Binder variants against a Bradyrhizobium DUF1330 domain-containing protein

Target sequence: MIIFPFGFYVLDGKTPVYVGNDLEAQNTVRAWMEANPDQIRLGFDEVGPMQVLTVFQGSDHGASRSRMDQAPLLFETTISGAPDDLEARRRYNDYDAALGGHAELVGLANSRLS

Starting binder: MKEFLKSLSPEGKEIFENILEIIQSILNLIWFFLYKLKLSNSSKKKSKLREEALKEVKRMGKFAEDNKDEVIKLQ

Structure prediction before any mutation:
């Protein structure tokens, strides 16, 4: 039996729902993500050579520390194709916060096109 | 493959099942990685190659799952 030090989640609307931390949970979340592609990509924008992507990750692998009172960081916004000083990866525990972060990075990317 | 599975001792079947579970977990991690890359790629050619890779990982995962289920039935 395989047990992970992190959990696997799906989305119910905007709310992450814990599935488990074993292989069965991993299989369930993989199948759910494959069946629900529109819920996985919260946003994607191309700004010149740059790309801003916000995704639901389905797992809390970035929280390998054991903190029971912390909400899992399941949303991630990345900007790629940018100079090193603009390259960023931001994580959120909230769907709407992730959308806000996405829009902020798109705005920042646009300001750097000049 | 069925005949090989039947030839295993109870301990051998348990070890083989654990190996298949490890393989499944690794293939799932590869799938998550490839799926994330697919979401970030706007090039149709690169996206098609990633889609084919995802199909292969899924095919291998199903093969491992079917063999795991068969070993469990033989226990």
């Amino acid at each position: 039996m395989i047990i992970f030090p992190f959990g696997f989640y799906v989305l119910d609307g905007k709310t992450p729902v814990y599935v488990g931390n074993d292989l069965e949970a991993q299989n369930t979340v993989r199948a759910w993500m494959e069946a629900n592609p529109d819920q996985i990509r919260l946003g994607f924008d191309e700004v010149g050579p740059m790309q801003v992507l916000t995704v639901f990750q389905g797992s809390d692998h970035g929280a390998s520390r054991s903190r029971m009172d912390q909400a899992p960081l399941l949303f991630e916004t990345t900007i790629s194709g940018a100079p090193d000083d603009l390259e960023a990866r931001r994580r959120y525990n909230d769907y709407d916060a992730a959308l806000g972060g996405h829009a902020e990075l798109v705005g920042l990317a646009n300001s750097r096109l000049s | 493959m069925k005949e090989f599975l039947k030839s295993l001792s109870p301990e051998g079947k348990e070890i083989f099942e654990n190996i298949l579970e490890i393989i499944q977990s690794i293939l799932n991690l590869i799938w998550f990685f490839l799926y994330k890359l697919k979401l970030s790629n706007s090039s149709k050619k690169k996206s098609k190659l990633r889609e084919e890779a995802l199909k292969e990982v899924k095919r291998m995962g199903k093969f491992a799952e079917d063999n795991k289920d068969e070993v469990i039935k033989l226990q």

All structures and effects on binding described here are computed predictions, not laboratory measurements.

1. Binder glutamate 21 to tryptophan is paired with lysine 68 to isoleucine. Glu21 hydrogen-bonds to the backbone of target Met1 and rests against target Leu23, which Lys68 grazes. With these edits, the target is predicted to find the binder a looser partner, so the starting design remains the current lead. No reliable binding arrangement emerges, and neither edit can be blamed individually.

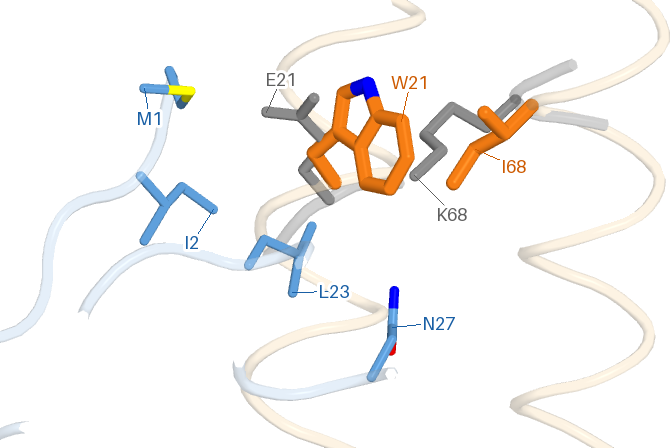
Glutamate 21 to tryptophan and lysine 68 to isoleucine, with old side chains gray, new ones orange, and target Met1, Ile2, Leu23 and Asn27 blue. Each close-up shows one of several predicted models, with close polar atoms joined by dashes; the discussion ignores those that don't recur across predictions.

2. Asparagine 28 to glutamine and phenylalanine 32 to methionine alter the binder's second helix. Asn28 hydrogen-bonds to target Gln26, Asn27 and Arg30, while Phe32 lies against target Phe8, Val29, Arg30 and Met33. Versus the current lead, this variant is predicted to be the weaker binder. Its placement is uncertain, but a longer amide could misalign the hydrogen bonds, and methionine lacks the ring's broad face.

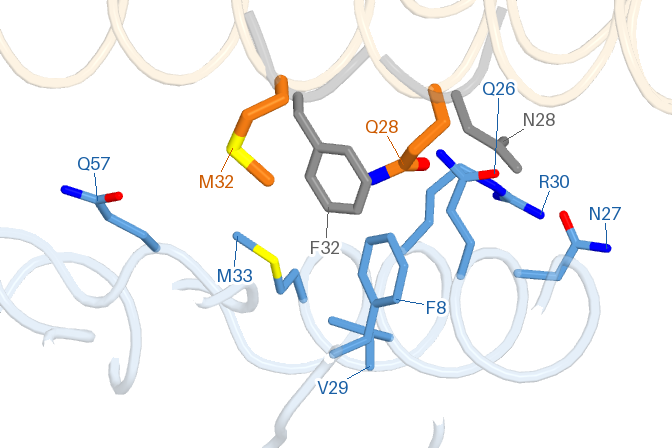
Asparagine 28 to glutamine and phenylalanine 32 to methionine, overlaid on the earlier pose near target Phe8, Gln26, Arg30 and Met33.

3. Serine 40 to glycine removes a side chain at the end of the second helix that brushes target Phe44, Gln51 and Leu53. Predicted affinity rises sharply, and the edit is carried forward. Gly40 makes only marginal contact with the same patch, so contacts do not explain the gain. Reduced crowding or greater backbone freedom may contribute.

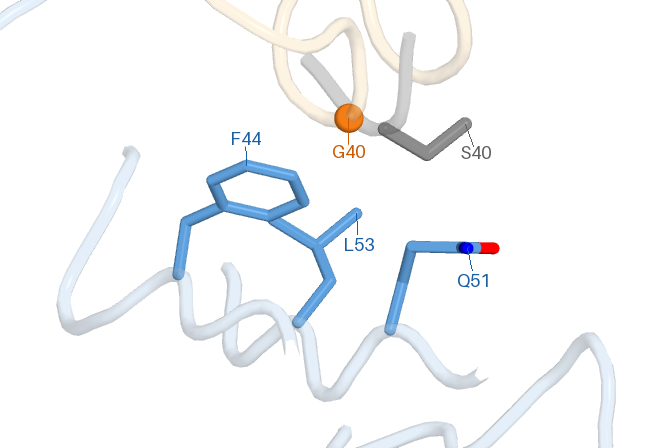
Serine 40 to glycine beside target Phe44, Gln51 and Leu53.

4. Asparagine 28 to serine shortens the hydrogen-bond partner of target Gln26, Asn27 and Arg30, while lysine 36 to glutamate replaces the salt-bridge partner of target Glu76. The variant shows greatly reduced computed binding. No dependable pose results. Serine may fall short of its partners, and Glu36 may repel target Glu76.

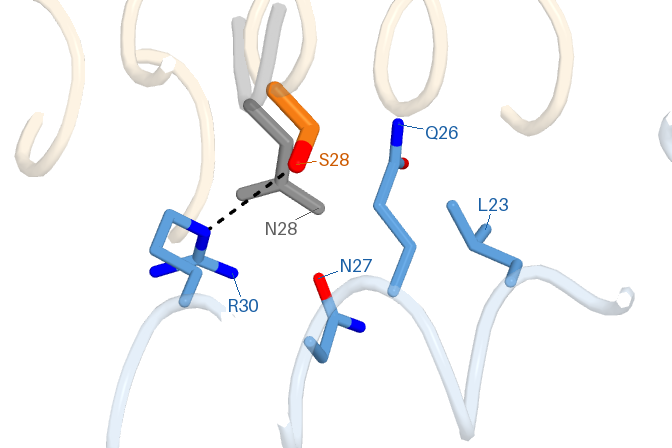
Asparagine 28 to serine near target Gln26, Asn27 and Arg30.

5. Glutamate 21 to phenylalanine changes the residue touching target Met1 and Leu23. The modelled complex is much looser than with the current lead. Phe21 meets target Ile2 and Leu23, and binder Lys36 reaches target Val55, but the hydrogen bond to Met1 disappears. Nonpolar contact apparently cannot replace it.

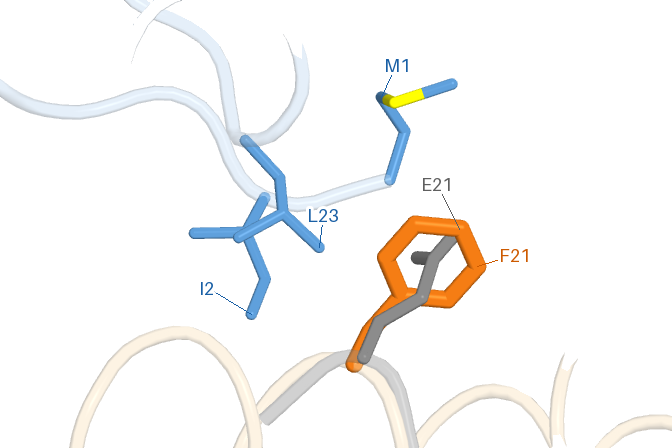
Glutamate 21 to phenylalanine beside target Met1, Ile2 and Leu23.

6. Glutamine 24 to isoleucine affects a second-helix residue lying against target Leu23. Given this edit, the model expects improved binding, and the variant becomes the current lead. Ile24 keeps that contact, and binder Glu65 gains a hydrogen bond to target Asn27. A hydrocarbon side chain probably suits the leucine better than an amide does.

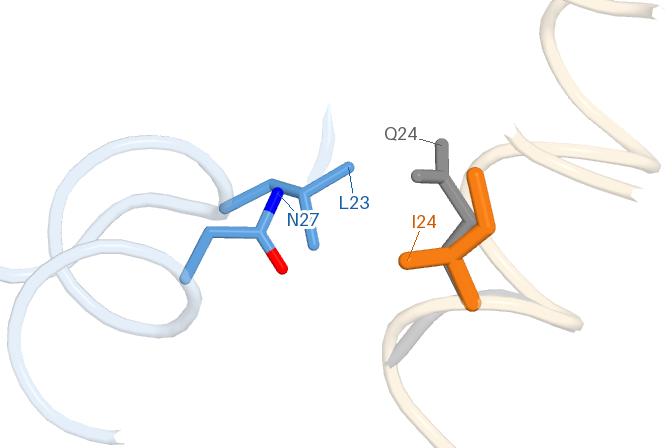
Glutamine 24 to isoleucine near target Leu23 and Asn27.

7. This variant combines serine 25 to asparagine, lysine 36 to tryptophan and glycine 40 to leucine. The Ser25 backbone hydrogen-bonds to target Gln26, Lys36 pairs with target Glu76 near Arg89, and Gly40 skirts target Phe44, Gln51 and Leu53. The target is expected to find this binder a far looser partner. The new contacts are unresolved, although bulk at 36 and 40 could crowd the target's strands.

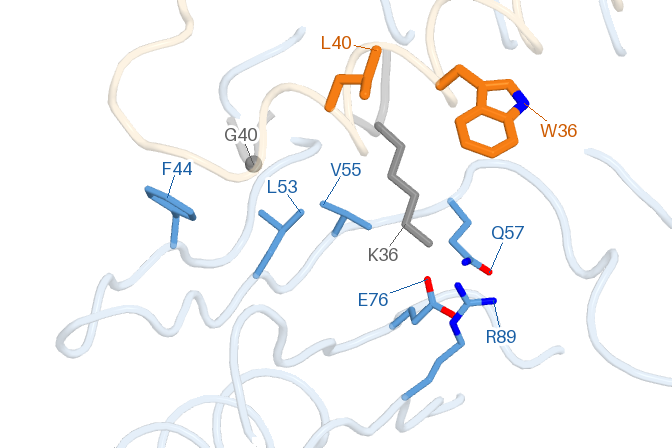
Lysine 36 to tryptophan and glycine 40 to leucine, overlaid on the earlier pose near target Phe44, Leu53 and Glu76.

8. Lysine 36 to isoleucine and glycine 40 to leucine accompany lysine 58 to phenylalanine. Lys36 and the third helix's Lys58 form salt bridges with target Glu76 and Glu34, respectively, and Gly40 borders target Phe44. Versus the current lead, this is predicted to be much the weaker binder. It cannot be placed reliably. Leu40 is again a suspect, though its effect is not isolated.

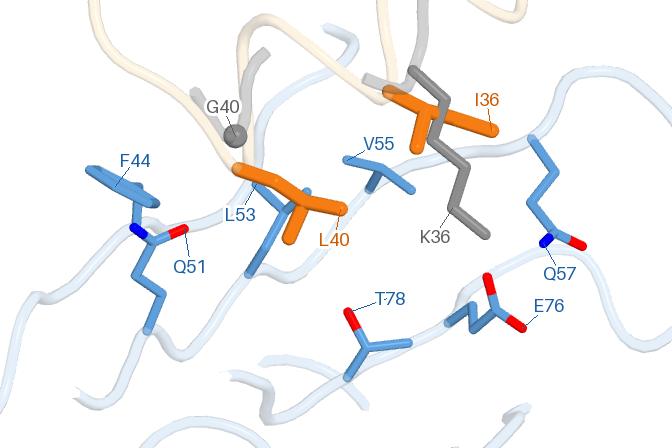
Lysine 36 to isoleucine and glycine 40 to leucine, superimposed on the earlier pose beside target Phe44, Leu53 and Glu76.

9. Lysine 36 to arginine retains the positive charge facing target Glu76. Computed affinity stays about where it was, and the edit is not kept. Arg36 preserves the salt bridge and adds contact with target Val55, while remaining near the like-charged target Arg89. The two basic residues appear interchangeable.

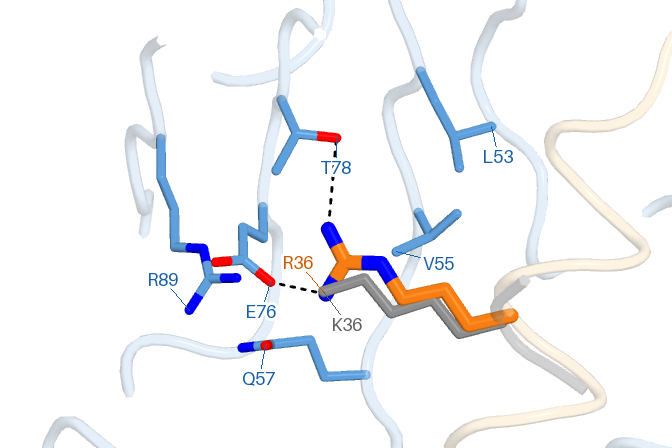
Lysine 36 to arginine near target Val55, Glu76 and Arg89.

10. Glutamate 21 to methionine comes with leucine 29 to asparagine and glycine 40 to asparagine. Glu21 bonds to the target's Met1 backbone, Leu29 grazes target Gln26, and Gly40 borders target Phe44. The variant shows far weaker predicted binding. Its geometry is uncertain, but a lost hydrogen bond at 21 and added bulk at 40 are plausible causes.

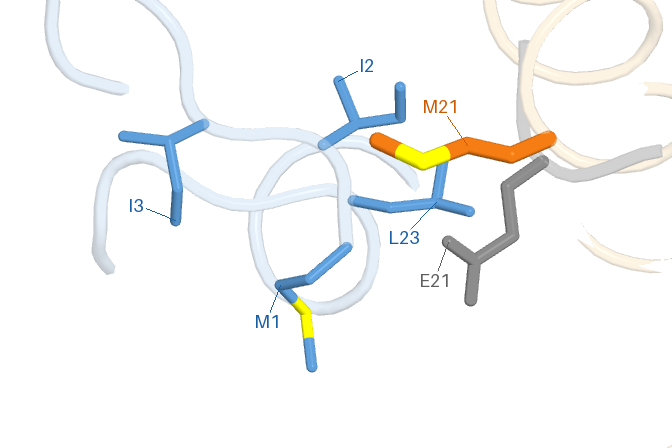
Glutamate 21 to methionine, overlaid on the earlier pose near target Met1, Ile2 and Leu23.

11. Leucine 29 to tryptophan joins asparagine 41 to threonine. Leu29 lightly touches target Gln26, while Asn41, in a binder loop, has no consistent partner. The modelled complex is much tighter, and both edits enter the current lead. Trp29 nestles against target Phe4, Phe6, Phe8 and His61, and Thr41 brushes target Phe44. Binder Phe32 and Tyr35 lose packing with target Phe8 and Met33, respectively. Either the aromatic contacts or an altered loop could contribute.

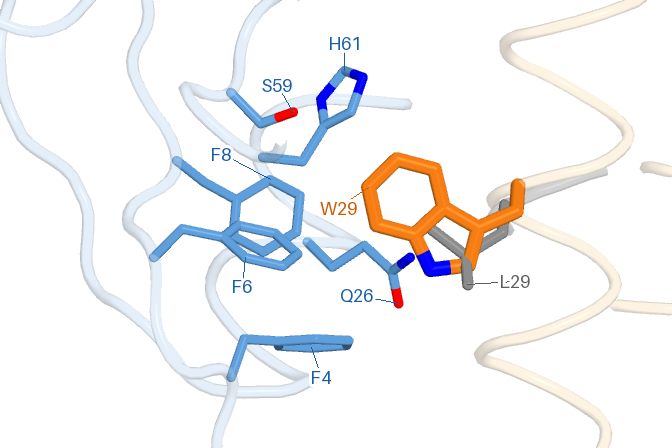
Leucine 29 to tryptophan beside target Phe4, Phe6, Phe8 and His61.

12. Glutamate 21 to alanine is combined with leucine 39 to tyrosine. Glu21 engages target Met1, Ile2 and Leu23, and Leu39 contacts target Ile40 and Arg41. The model expects greatly diminished binding. Of those partners, Ala21 keeps only Ile2 and Tyr39 only Arg41, both without hydrogen bonds. Binder Ser25 also loses its backbone bond to target Gln26. These losses seemingly outweigh added packing by binder Phe32 and Tyr35.

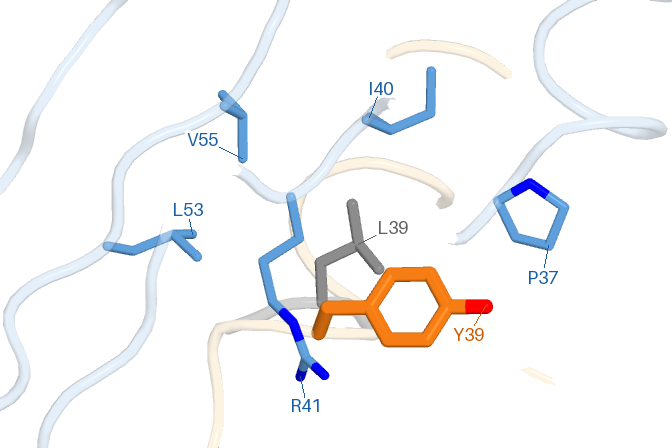
Leucine 39 to tyrosine near target Ile40 and Arg41.

13. The edits are tyrosine 35 to methionine, arginine 50 to isoleucine and glutamate 65 to glutamine. Tyr35 touches target Ile40 and hydrogen-bonds to the target's Met33 backbone, Glu65 bonds to target Asn27, and Arg50 lacks lasting contact. The target is predicted to find this binder a tighter partner, and all three edits are kept. Met35 still meets Ile40, Gln65 only grazes Asn27, and Ile50 remains unengaged. Binder Glu21 adds packing against target Met1, and target Glu34 trades its salt bridge with binder Lys58 for a hydrogen bond with binder Trp31. These mixed changes offer no clear explanation.

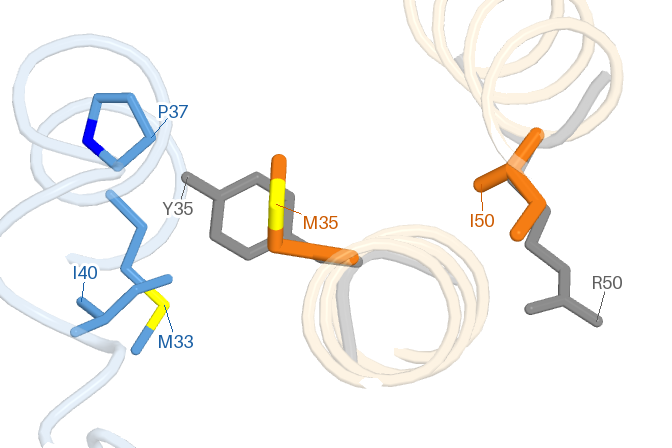
Tyrosine 35 to methionine and arginine 50 to isoleucine, with target Met33, Pro37 and Ile40.

14. Tryptophan 29 to valine removes the rings contacting target Phe4, Phe6, Phe8 and His61. The variant is predicted to be about as good a binder as the current lead, which retains Trp29. Val29 merely skims target Gln26, to which binder Ser25 loses a hydrogen bond. The aromatic contacts thus appear dispensable, suggesting that Thr41 or removal of leucine may have mattered in variant 11.

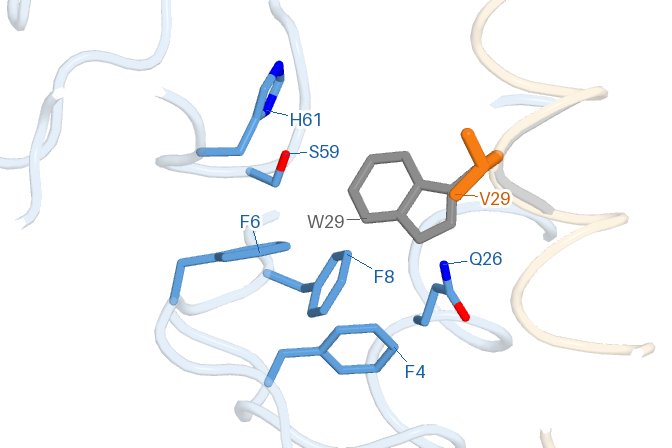
Tryptophan 29 to valine near target Phe4, Phe6, Phe8, Gln26 and His61.

15. Lysine 36 to glutamine and lysine 58 to isoleucine replace residues that pair with target Glu76 and brush target Glu34, respectively. Predicted affinity holds roughly steady, and neither edit is retained. Gln36 makes only glancing contacts, while Ile58 lies against target Arg30 and Glu34. Binder Asn28 gains packing with Arg30, and binder Trp31 loses its bond to Glu34. The salt bridge is either inessential or offset by the new packing.

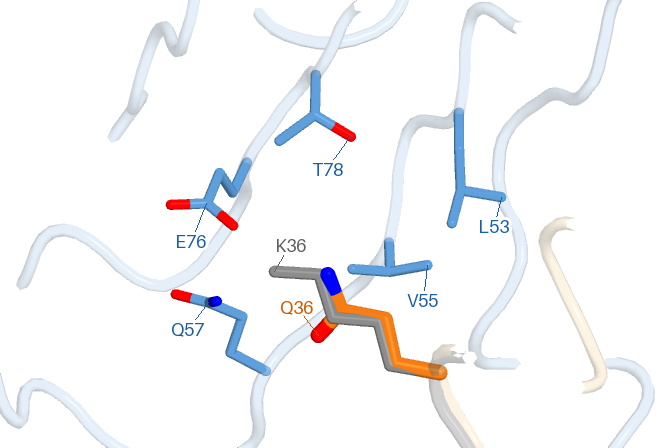
Lysine 36 to glutamine beside target Leu53, Val55, Gln57 and Glu76.

16. Glutamate 17 to lysine, lysine 44 to glycine and leucine 49 to lysine alter helical binder positions without persistent target contacts. The modelled complex is about as tight as with the current lead, which stands. The new residues also stay clear of the target, probably explaining the tolerance, although binder Glu21 loses packing with target Met1 and a hydrogen bond to target Ile2.

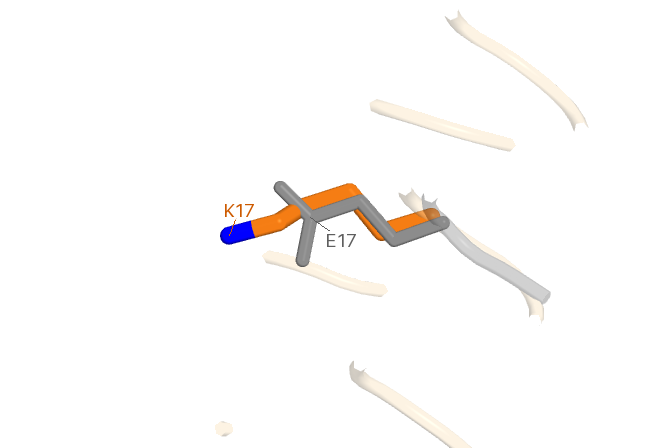
Glutamate 17 to lysine, with no target residue close enough to draw.

The best design is variant 13, predicted to bind far better than the start, with a confidently modelled interface. It carries Ile24, Trp29, Met35, Gly40, Thr41, Ile50 and Gln65.

Final binder: MKEFLKSLSPEGKEIFENILEIIISILNWIWFFLMKLKLGTSSKKKSKLIEEALKEVKRMGKFAQDNKDEVIKLQ

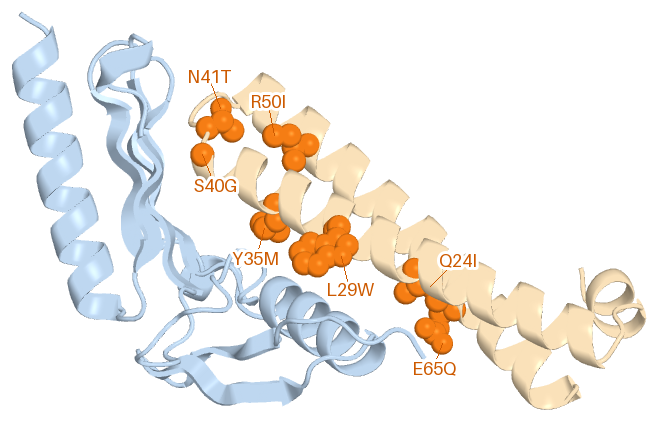
The final complex, with the target pale blue, the binder pale orange and side chains differing from the start as orange spheres.

The predictions favor an interface carried by the binder's second helix. Its polar anchors are glutamate at 21, bonding to the target's N-terminal backbone, and asparagine at 28, facing target Gln26, Asn27 and Arg30. Nonpolar packing comes from isoleucine at 24 against target Leu23, aromatic rings at 31 and 32 against target Arg30 and Met33, and methionine at 35 and leucine at 39 against target Ile40. Glycine is favored at 40, followed by a loop whose Ser42 bonds to target Glu46. Position 29 accepts tryptophan or valine, and 36 accepts lysine, arginine or, alongside Ile58, glutamine.

The predictions disfavor a nonpolar residue at 21. On the less direct evidence of combined edits, they also disfavor resizing Asn28, replacing Phe32 with methionine, placing acidic or bulky nonpolar residues at 36, and enlarging positions 39 or 40.